Interviewer: This site on the ketosteroid isomerase-related protein from Aeromicrobium mixes greasy side chains with a crowd of arginines. How does a small binder satisfy both at once? We begin from these two chains.
Target sequence: MTEPRDGTHPFLRALDRLTAASEVGDEAAFAHLFSPDATIWQSTVQRETSVPEFVRILRILDRTVTELQYVDRRVDVFESGAVEQHVLEGTRMSDRMRVRLQACVVVRFDERGLIRELREYIDSGEAAEFVSRHRSNTGT
Starting design, an 85-residue minibinder: DRRPRSKEEVLEEVKQDIQRLLLMFALFGPGSFSFSDFQRMVSNFARILREFGVIPPDDGRFPAPPSPNEAIDVLEELLFAIERR

Computed backbone of the complex, before any changes:
Amino acid sequence: MTEPRDGTHPFLRALDRLTAASEVGDEAAFAHLFSPDATIWQSTVQRETSVPEFVRILRILDRTVTELQYVDRRVDVFESGAVEQHVLEGTRMSDRMRVRLQACVVVRFDERGLIRELREYIDSGEAAEFVSRHRSNTGT
Amino acid sequence: DRRPRSKEEVLEEVKQDIQRLLLMFALFGPGSFSFSDFQRMVSNFARILREFGVIPPDDGRFPAPPSPNEAIDVLEELLFAIERR
Repeated sequence: MTEPRDGTHPFLRALDRLTAASEVGDEAAFAHLFSPDATIWQSTVQRETSVPEFVRILRILDRTVTELQYVDRRVDVFESGAVEQHVLEGTRMSDRMRVRLQACVVVRFDERGLIRELREYIDSGEAAEFVSRHRSNTGT
Repeated sequence: DRRPRSKEEVLEEVKQDIQRLLLMFALFGPGSFSFSDFQRMVSNFARILREFGVIPPDDGRFPAPPSPNEAIDVLEELLFAIERR
């Protein structure tokens, strides 16, 4: 019954759903976009992780950063997948600092249209700033 | 220029440290720290929280966690305890 909309590539629709789930912290919607055996690799982690591990990372991110948005999204489709460039923005709950994270994500899909492989390349300097303690206000 | 910290200031700093450590795991994964360093940090947070009565003394739930995933579970529990006080 449900089909991709006319003119919208199924991979683009899947990435839009991934982004939407990530922004609101919908763990079930997020997990359902992956094949059960999908592998995830992130340049800042440098090892393969499982879908449950990746969902946990999403949960933690959404519990430590508010106003999460993926902006400046650019998606390029190829035979078995897509490449997405974007900037993740948000506000750290601990100190209300605005943070940003540039990333490039390479995603490959199985024949059912589920993500079977996700490789994320993250700007390491911005990742370091994302987690750094901001300077205290000058006090007396 | 720093005065001795109050209990509430210490607890707020521990809360912020836990939040930052959790965020570091979200971006860098638990493998970016030595496991022994990580266990020490978790144990130190738990010790401080016991000293201030935020978590029960000697409850056994916060021994050195046996894996990075369990360490994250402990950090989330400690954060929740601070938030519920």

Designer: It has to divide the work. I60, V65, L101, A127, F130 and V131 of the target want greasy partners that shut water out, while R56, R59, R63 and R133 carry positive charge that needs an answer. In the starting model, the binder's helix 1 lays L22, L23, L27 and F28 over the greasy part, and D73 and E76 on helix 3 pair with arginines. Every structure and every ranking we discuss comes from computer prediction; no laboratory has tested any of it, so real binding remains unknown.

Interviewer: Take L27I and E76Q first. One reshapes a greasy side chain on helix 1, the other removes a negative charge on helix 3. What happens?

Designer: The pair is predicted to be harmless, and the starting design stays the reference. L27 packs on L101, A127, F130 and V131 of the target, and its backbone hydrogen-bonds to T44. I27 keeps all of that except L101. E76 forms salt bridges with R56, R59 and R63, whereas Q76 keeps only a hydrogen bond to R63. Perhaps glutamine, still polar and similar in size, holds on well enough here.

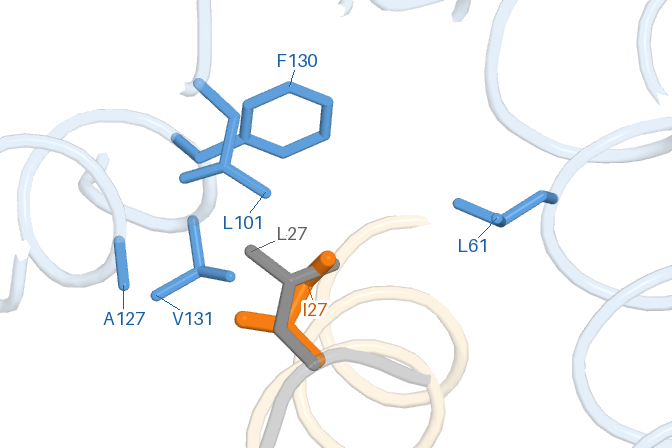
Close-up of L27I, with the old side chain in gray, the new one in orange and target residues L61, L101, A127, F130 and V131 in blue. These views use one predicted model apiece and draw its polar contacts as dashes; the description keeps to bonds found in a majority of the models.

Interviewer: The next mutant carries L22Y, M24S, I72L and E76P: two changes on helix 1, two on helix 3, including a proline within the helix.

Designer: Predicted affinity falls, so the reference stands. Y22 does add a hydrogen bond to R56 and packing on I57, beyond the I60 contact that L22 has. But S24 loses M24's packing on V131, L72 only grazes R47 and R56 where I72 packs on R56, and P76 has no salt bridges, just packing on R56 and I60. The whole binder also settles differently, with L23 giving up V65 and R92 for I60, L61 and T64. Proline suits the middle of a helix poorly, which may contribute, but four substitutions arrive together and none can be singled out.

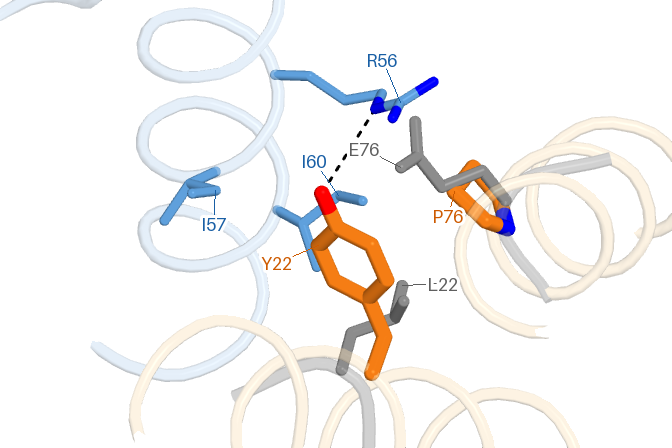
Close-up of E76P and L22Y, the old binder laid onto the new pose, with target residues R56, I57 and I60.

Interviewer: Now Q16A and Q19R, both on helix 1. One polar side chain shrinks to almost nothing, and the other becomes long and positive.

Designer: Predicted affinity rises, and both substitutions are carried into a new reference. Q16 packs on S94 and hydrogen-bonds to its backbone; A16 keeps only the packing. Q19 makes just glancing contact with the target, while R19 packs on T64 and M93 and its side chain hydrogen-bonds to the backbone of R63. The longer reach of arginine plausibly outweighs the bond lost at 16, though the two changes are not tested apart.

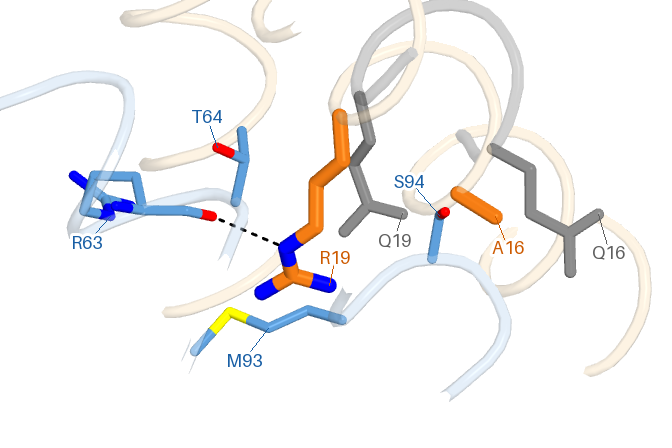
Close-up of Q19R and Q16A, with target residues R63, T64, M93 and S94.

Interviewer: On that reference, R20I, L22S and L27M alter helix 1, and E83K reverses a charge near the end of helix 3.

Designer: Predicted affinity falls sharply, and the reference is unchanged. Before the change, R20 lies against R133, a like charge; L22 packs on T64; L27 packs on A127, F130 and V131; and E83 has no lasting contact. Afterwards the model finds no binding pose it can trust, so there are no new contacts to read. One suspicion is that serine, small and polar, is a poor stand-in for leucine on a greasy face, but the four changes cannot be separated.

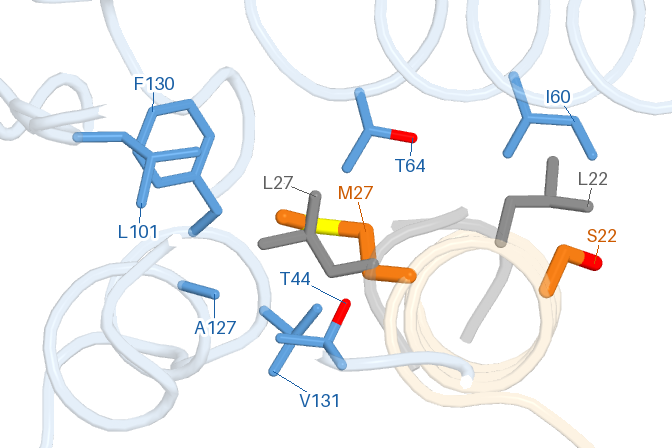
Close-up of L27M and L22S, with target residues T44, I60, T64, L101, A127, F130 and V131.

Interviewer: Next come M24Q and L27I on helix 1, with F80D on helix 3, where an aromatic ring gives way to a negative charge.

Designer: The trio is predicted to be helpful, and all three substitutions join the reference. Q24 merely brushes V131, where M24 packs. I27 reproduces L27's contacts, including the backbone hydrogen bond to T44. The visible gain is at 80: F80 has no lasting contact, whereas D80 forms a salt bridge with R63. Opposite charges attract, so that is the likeliest source of the improvement, though not an isolated one.

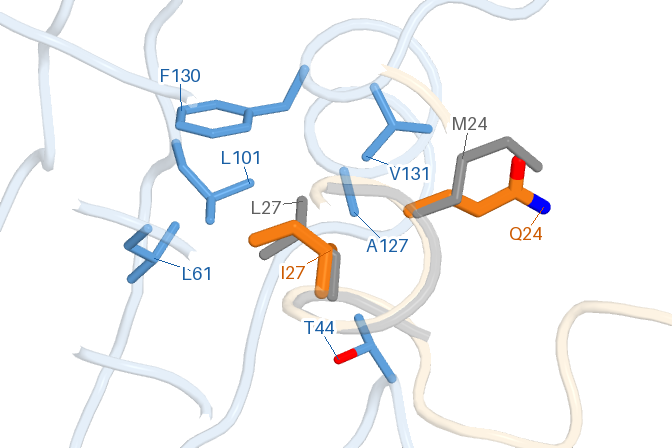
Close-up of L27I and M24Q, with target residues T44, L61, L101, A127, F130 and V131.

Interviewer: Then K15E, R20E and F28L on helix 1, plus P63L in a loop. Two of these swap positive for negative.

Designer: Predicted affinity rises again, and all four are kept in the new reference. R20 only skims S94, V131 and S132. E20 packs on R133, forms a salt bridge with it and hydrogen-bonds to its backbone. L28 keeps F28's packing on T44, A127 and V131 but loses A128, while I27 gains L101. Residues 15 and 63 touch nothing on the target before or after. Matching R133 with a negative charge is the most natural explanation, but the others travel with it.

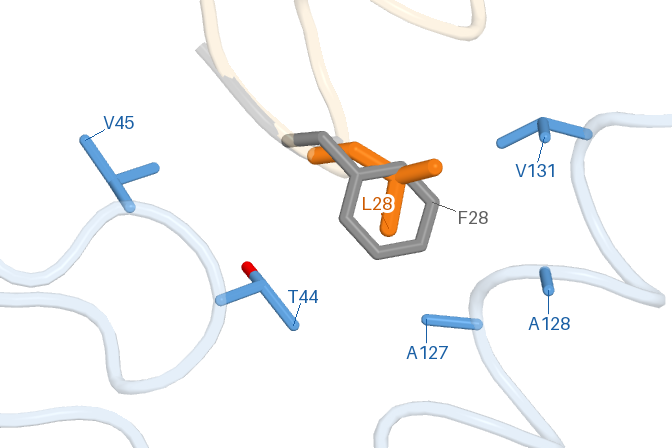
Close-up of F28L, with target residues T44, V45, A127, A128 and V131.

Interviewer: What about I18V and I72V, each trimming a greasy side chain slightly, on helices 1 and 3?

Designer: Predicted affinity barely moves, and the reference stays. Residue 18 makes no lasting contact in either form. V72 still packs on R56 as I72 does, so the small loss of bulk seems tolerable.

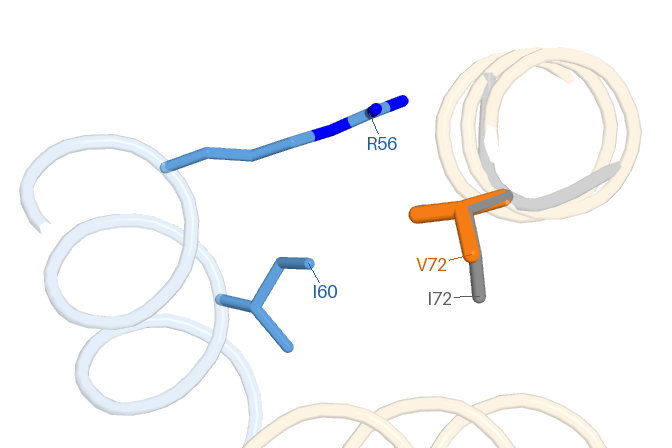
Close-up of I72V, with target residues R56 and I60.

Interviewer: A broader mutant has L23Q and F25W on helix 1, then N69D and I72W on helix 3.

Designer: This one is predicted to be harmful; the reference is kept. L23 packs on T64, V65, R92, F130 and V131. Q23 loses V65 and V131, though its side chain hydrogen-bonds to the backbone of F130. W25 keeps F25's contact with I60 and adds R56. N69 has two hydrogen bonds to R56, one from its backbone, and D69 loses both. W72 hardly meets R56, although E76 gains a salt bridge with it. A polar side chain at 23, amid greasy neighbors, is a reasonable suspect, not a proven one.

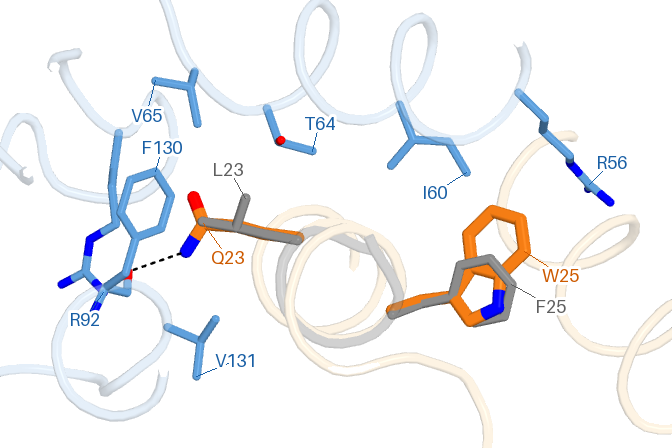
Close-up of L23Q and F25W, with target residues R56, I60, T64, V65, R92, F130 and V131.

Interviewer: And S6T with P65G, both in loops?

Designer: They are predicted to be harmless, and the reference does not change. Neither position touches the target before or after, which probably explains the indifference.

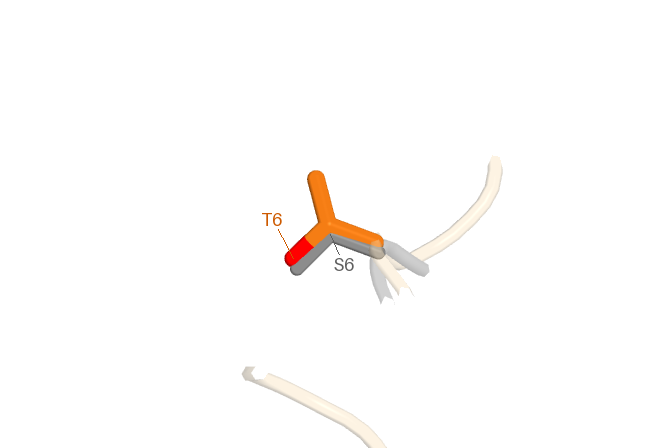
Close-up of S6T, with no target residue close enough to be drawn.

Interviewer: Back to helix 1 for A16Y, E20W and L28M. Two large aromatics go in, and a leucine becomes a more flexible methionine.

Designer: Predicted affinity falls, and the reference holds. Y16 packs on R133 and R135 as well as the S94 that A16 touches. W20 still packs on R133 and hydrogen-bonds to the backbone of V131, but E20's salt bridge is gone. M28 loses T44 while keeping A127 and V131. Since tryptophan has no charge to offer R133, that loss may matter most, but the mutant doesn't isolate it.

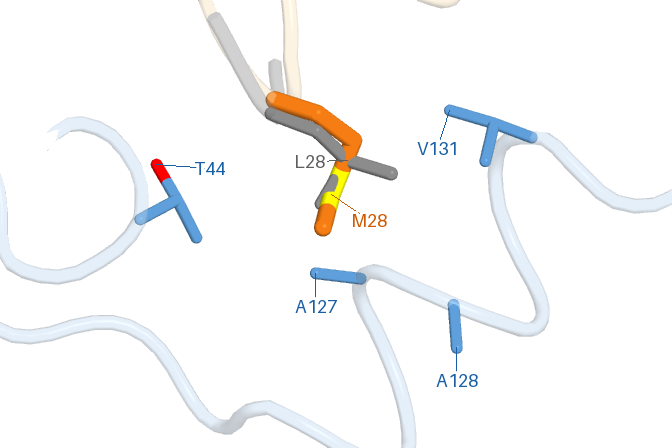
Close-up of L28M, with target residues T44, A127, A128 and V131.

Interviewer: How does the model treat K7R on helix 1 and N44R on helix 2?

Designer: As neutral, with the reference left in place. Neither residue contacts the target in either form, so the added positive charge at 44 probably sits too far away to count.

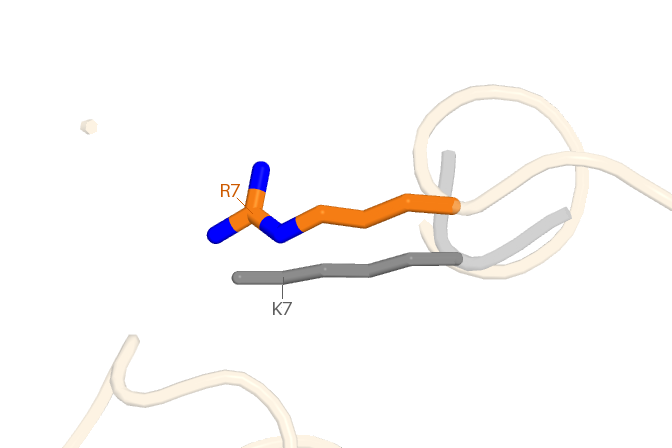
Close-up of K7R, with no target residue close enough to be drawn.

Interviewer: Q24H and F25Y alter helix 1, and I72W returns on helix 3 in different company.

Designer: Predicted affinity is essentially unchanged, and the reference remains. H24 packs on V131 and hydrogen-bonds to S132, where Q24 only brushes V131. Y25 keeps F25's packing on I60. W72 again has little hold on R56, and N69 loses both its hydrogen bonds there, but E76 picks up R56 and I60. Gains and losses may simply offset each other. W72 also appears in the harmful L23Q mutant, so it need not be what hurts there.

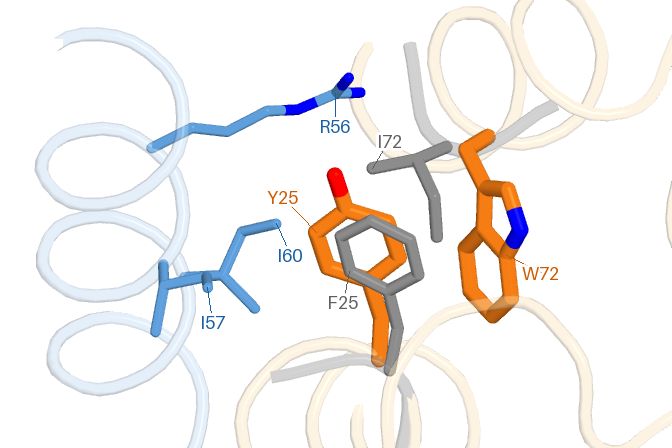
Close-up of F25Y and I72W, with target residues R56, I57 and I60.

Interviewer: Now S6T in a loop, Q24R and L28F on helix 1, and N69Y on helix 3.

Designer: The set is predicted to be harmless, so the reference is retained. R24 packs on V131 and hydrogen-bonds to S132. F28 recovers A128, but I27 loses L101 and A127. Y69 keeps the backbone hydrogen bond to R56 and packs on it, giving up the side-chain bond. T6 touches nothing. Here too, a balance of small gains and losses is the simplest reading.

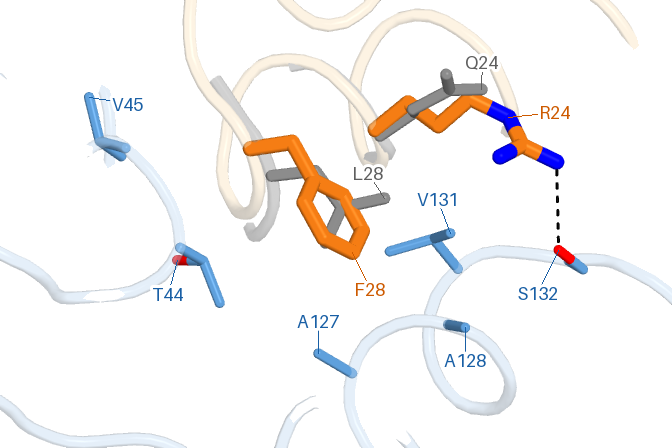
Close-up of L28F and Q24R, with target residues T44, V45, A127, A128, V131 and S132.

Interviewer: A16V and L22I adjust greasy side chains on helix 1, while E76Y puts an aromatic in place of a charge on helix 3.

Designer: Predicted affinity falls, and the reference stays put. V16 loses A16's packing on S94, and I22 still packs on I60. E76 has salt bridges with R59 and R63; Y76 instead contacts E53 and R56. The binder shifts on the target, costing R19 and E20 their hydrogen bonds to the backbones of R63 and R133. Tyrosine's bulk and lack of charge may drive this, but the other two changes remain possible causes.

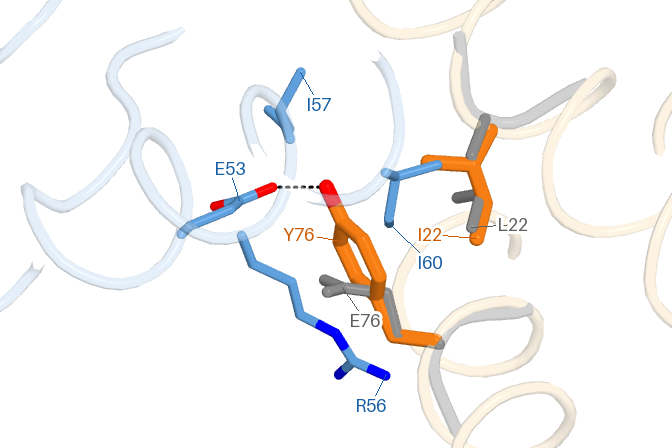
Close-up of E76Y and L22I, the old binder laid onto the new pose, with target residues E53, R56, I57 and I60.

Interviewer: R3P in a loop, K7R on helix 1 and R84A on helix 3?

Designer: Predicted affinity holds steady, and so does the reference. None of the three positions meets the target in either form, which fits the lack of effect.

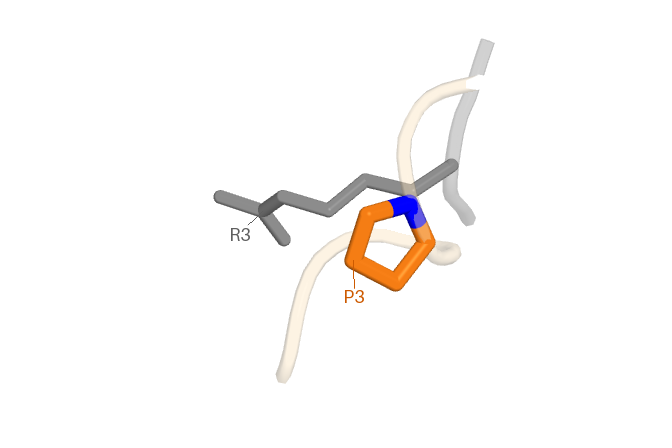
Close-up of R3P, with no target residue close enough to be drawn.

Interviewer: And A16R, R19D, N69L and E83L, which redistribute charge across helices 1 and 3?

Designer: They are predicted to be harmful together, and the reference is not replaced. R16 packs on S94 and R133 but brings a like charge close to R133. D19 packs on S94, losing M93 and the hydrogen bond to the backbone of R63. L69 keeps the backbone bond to R56 and packs on it. E83 now has a salt bridge with R63, and L83 scarcely touches that residue. Poorer charge matching is my inference, with no single culprit.

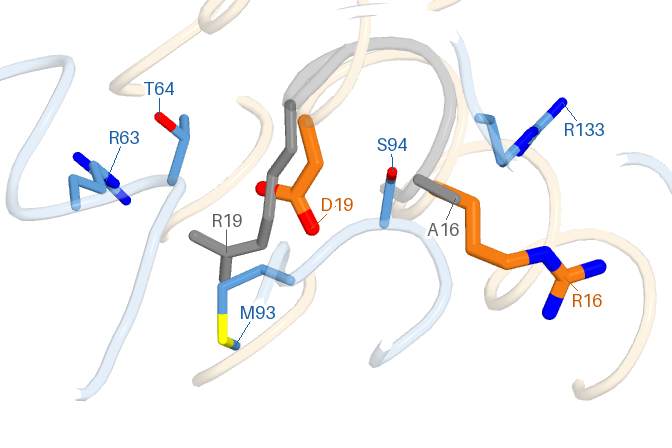
Close-up of R19D and A16R, with target residues R63, T64, M93, S94 and R133.

Interviewer: So which design finishes as the overall best?

Designer: The mutant that introduces K15E, R20E, F28L and P63L, on top of Q16A, Q19R, M24Q, L27I and F80D. Its predicted affinity is far above the starting design's, and its modelled interface is confident.
Final design: DRRPRSKEEVLEEVEADIRELLLQFAILGPGSFSFSDFQRMVSNFARILREFGVIPPDDGRFLAPPSPNEAIDVLEELLDAIERR

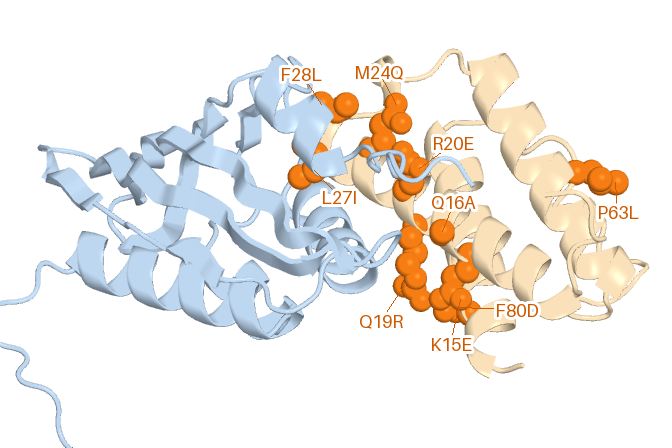
The whole final complex, with the target in pale blue, the binder in pale orange and the side chains that differ from the start as orange spheres.

Interviewer: What, then, does this target want from a binder?

Designer: The predictions favor a greasy core on helix 1 with negative charge around it. Positions 22, 23, 27 and 28 face I60, V65, F130, V131 and their neighbors. Leucine or isoleucine serves at 27, and leucine or phenylalanine at 28. Leucine is the safest choice at 22 and 23, since every mutant that changes either one does worse, always in company. An aromatic at 25 keeps hold of I60.

For the arginines, glutamate at 20 suits R133, and aspartate at 80 and glutamate at 83 suit R63. D73 pairs with R56 throughout the final interface but is never varied. At 76, glutamate works and glutamine seems tolerable, while the mutants with proline or tyrosine there do worse. Arginine at 19 is the useful exception to the negative rule, because it reaches the backbone of R63. Position 16 favors small alanine: tyrosine, valine and arginine all appear in weaker mutants.

Some places are forgiving. Position 24 accepts glutamine, histidine or arginine, and 72 accepts valine. What to avoid is uncharged bulk where an arginine needs a partner, positive charge beside R133, and polar side chains in the greasy core. Most of these substitutions were tested in groups, so these are leanings to test one at a time, not rules.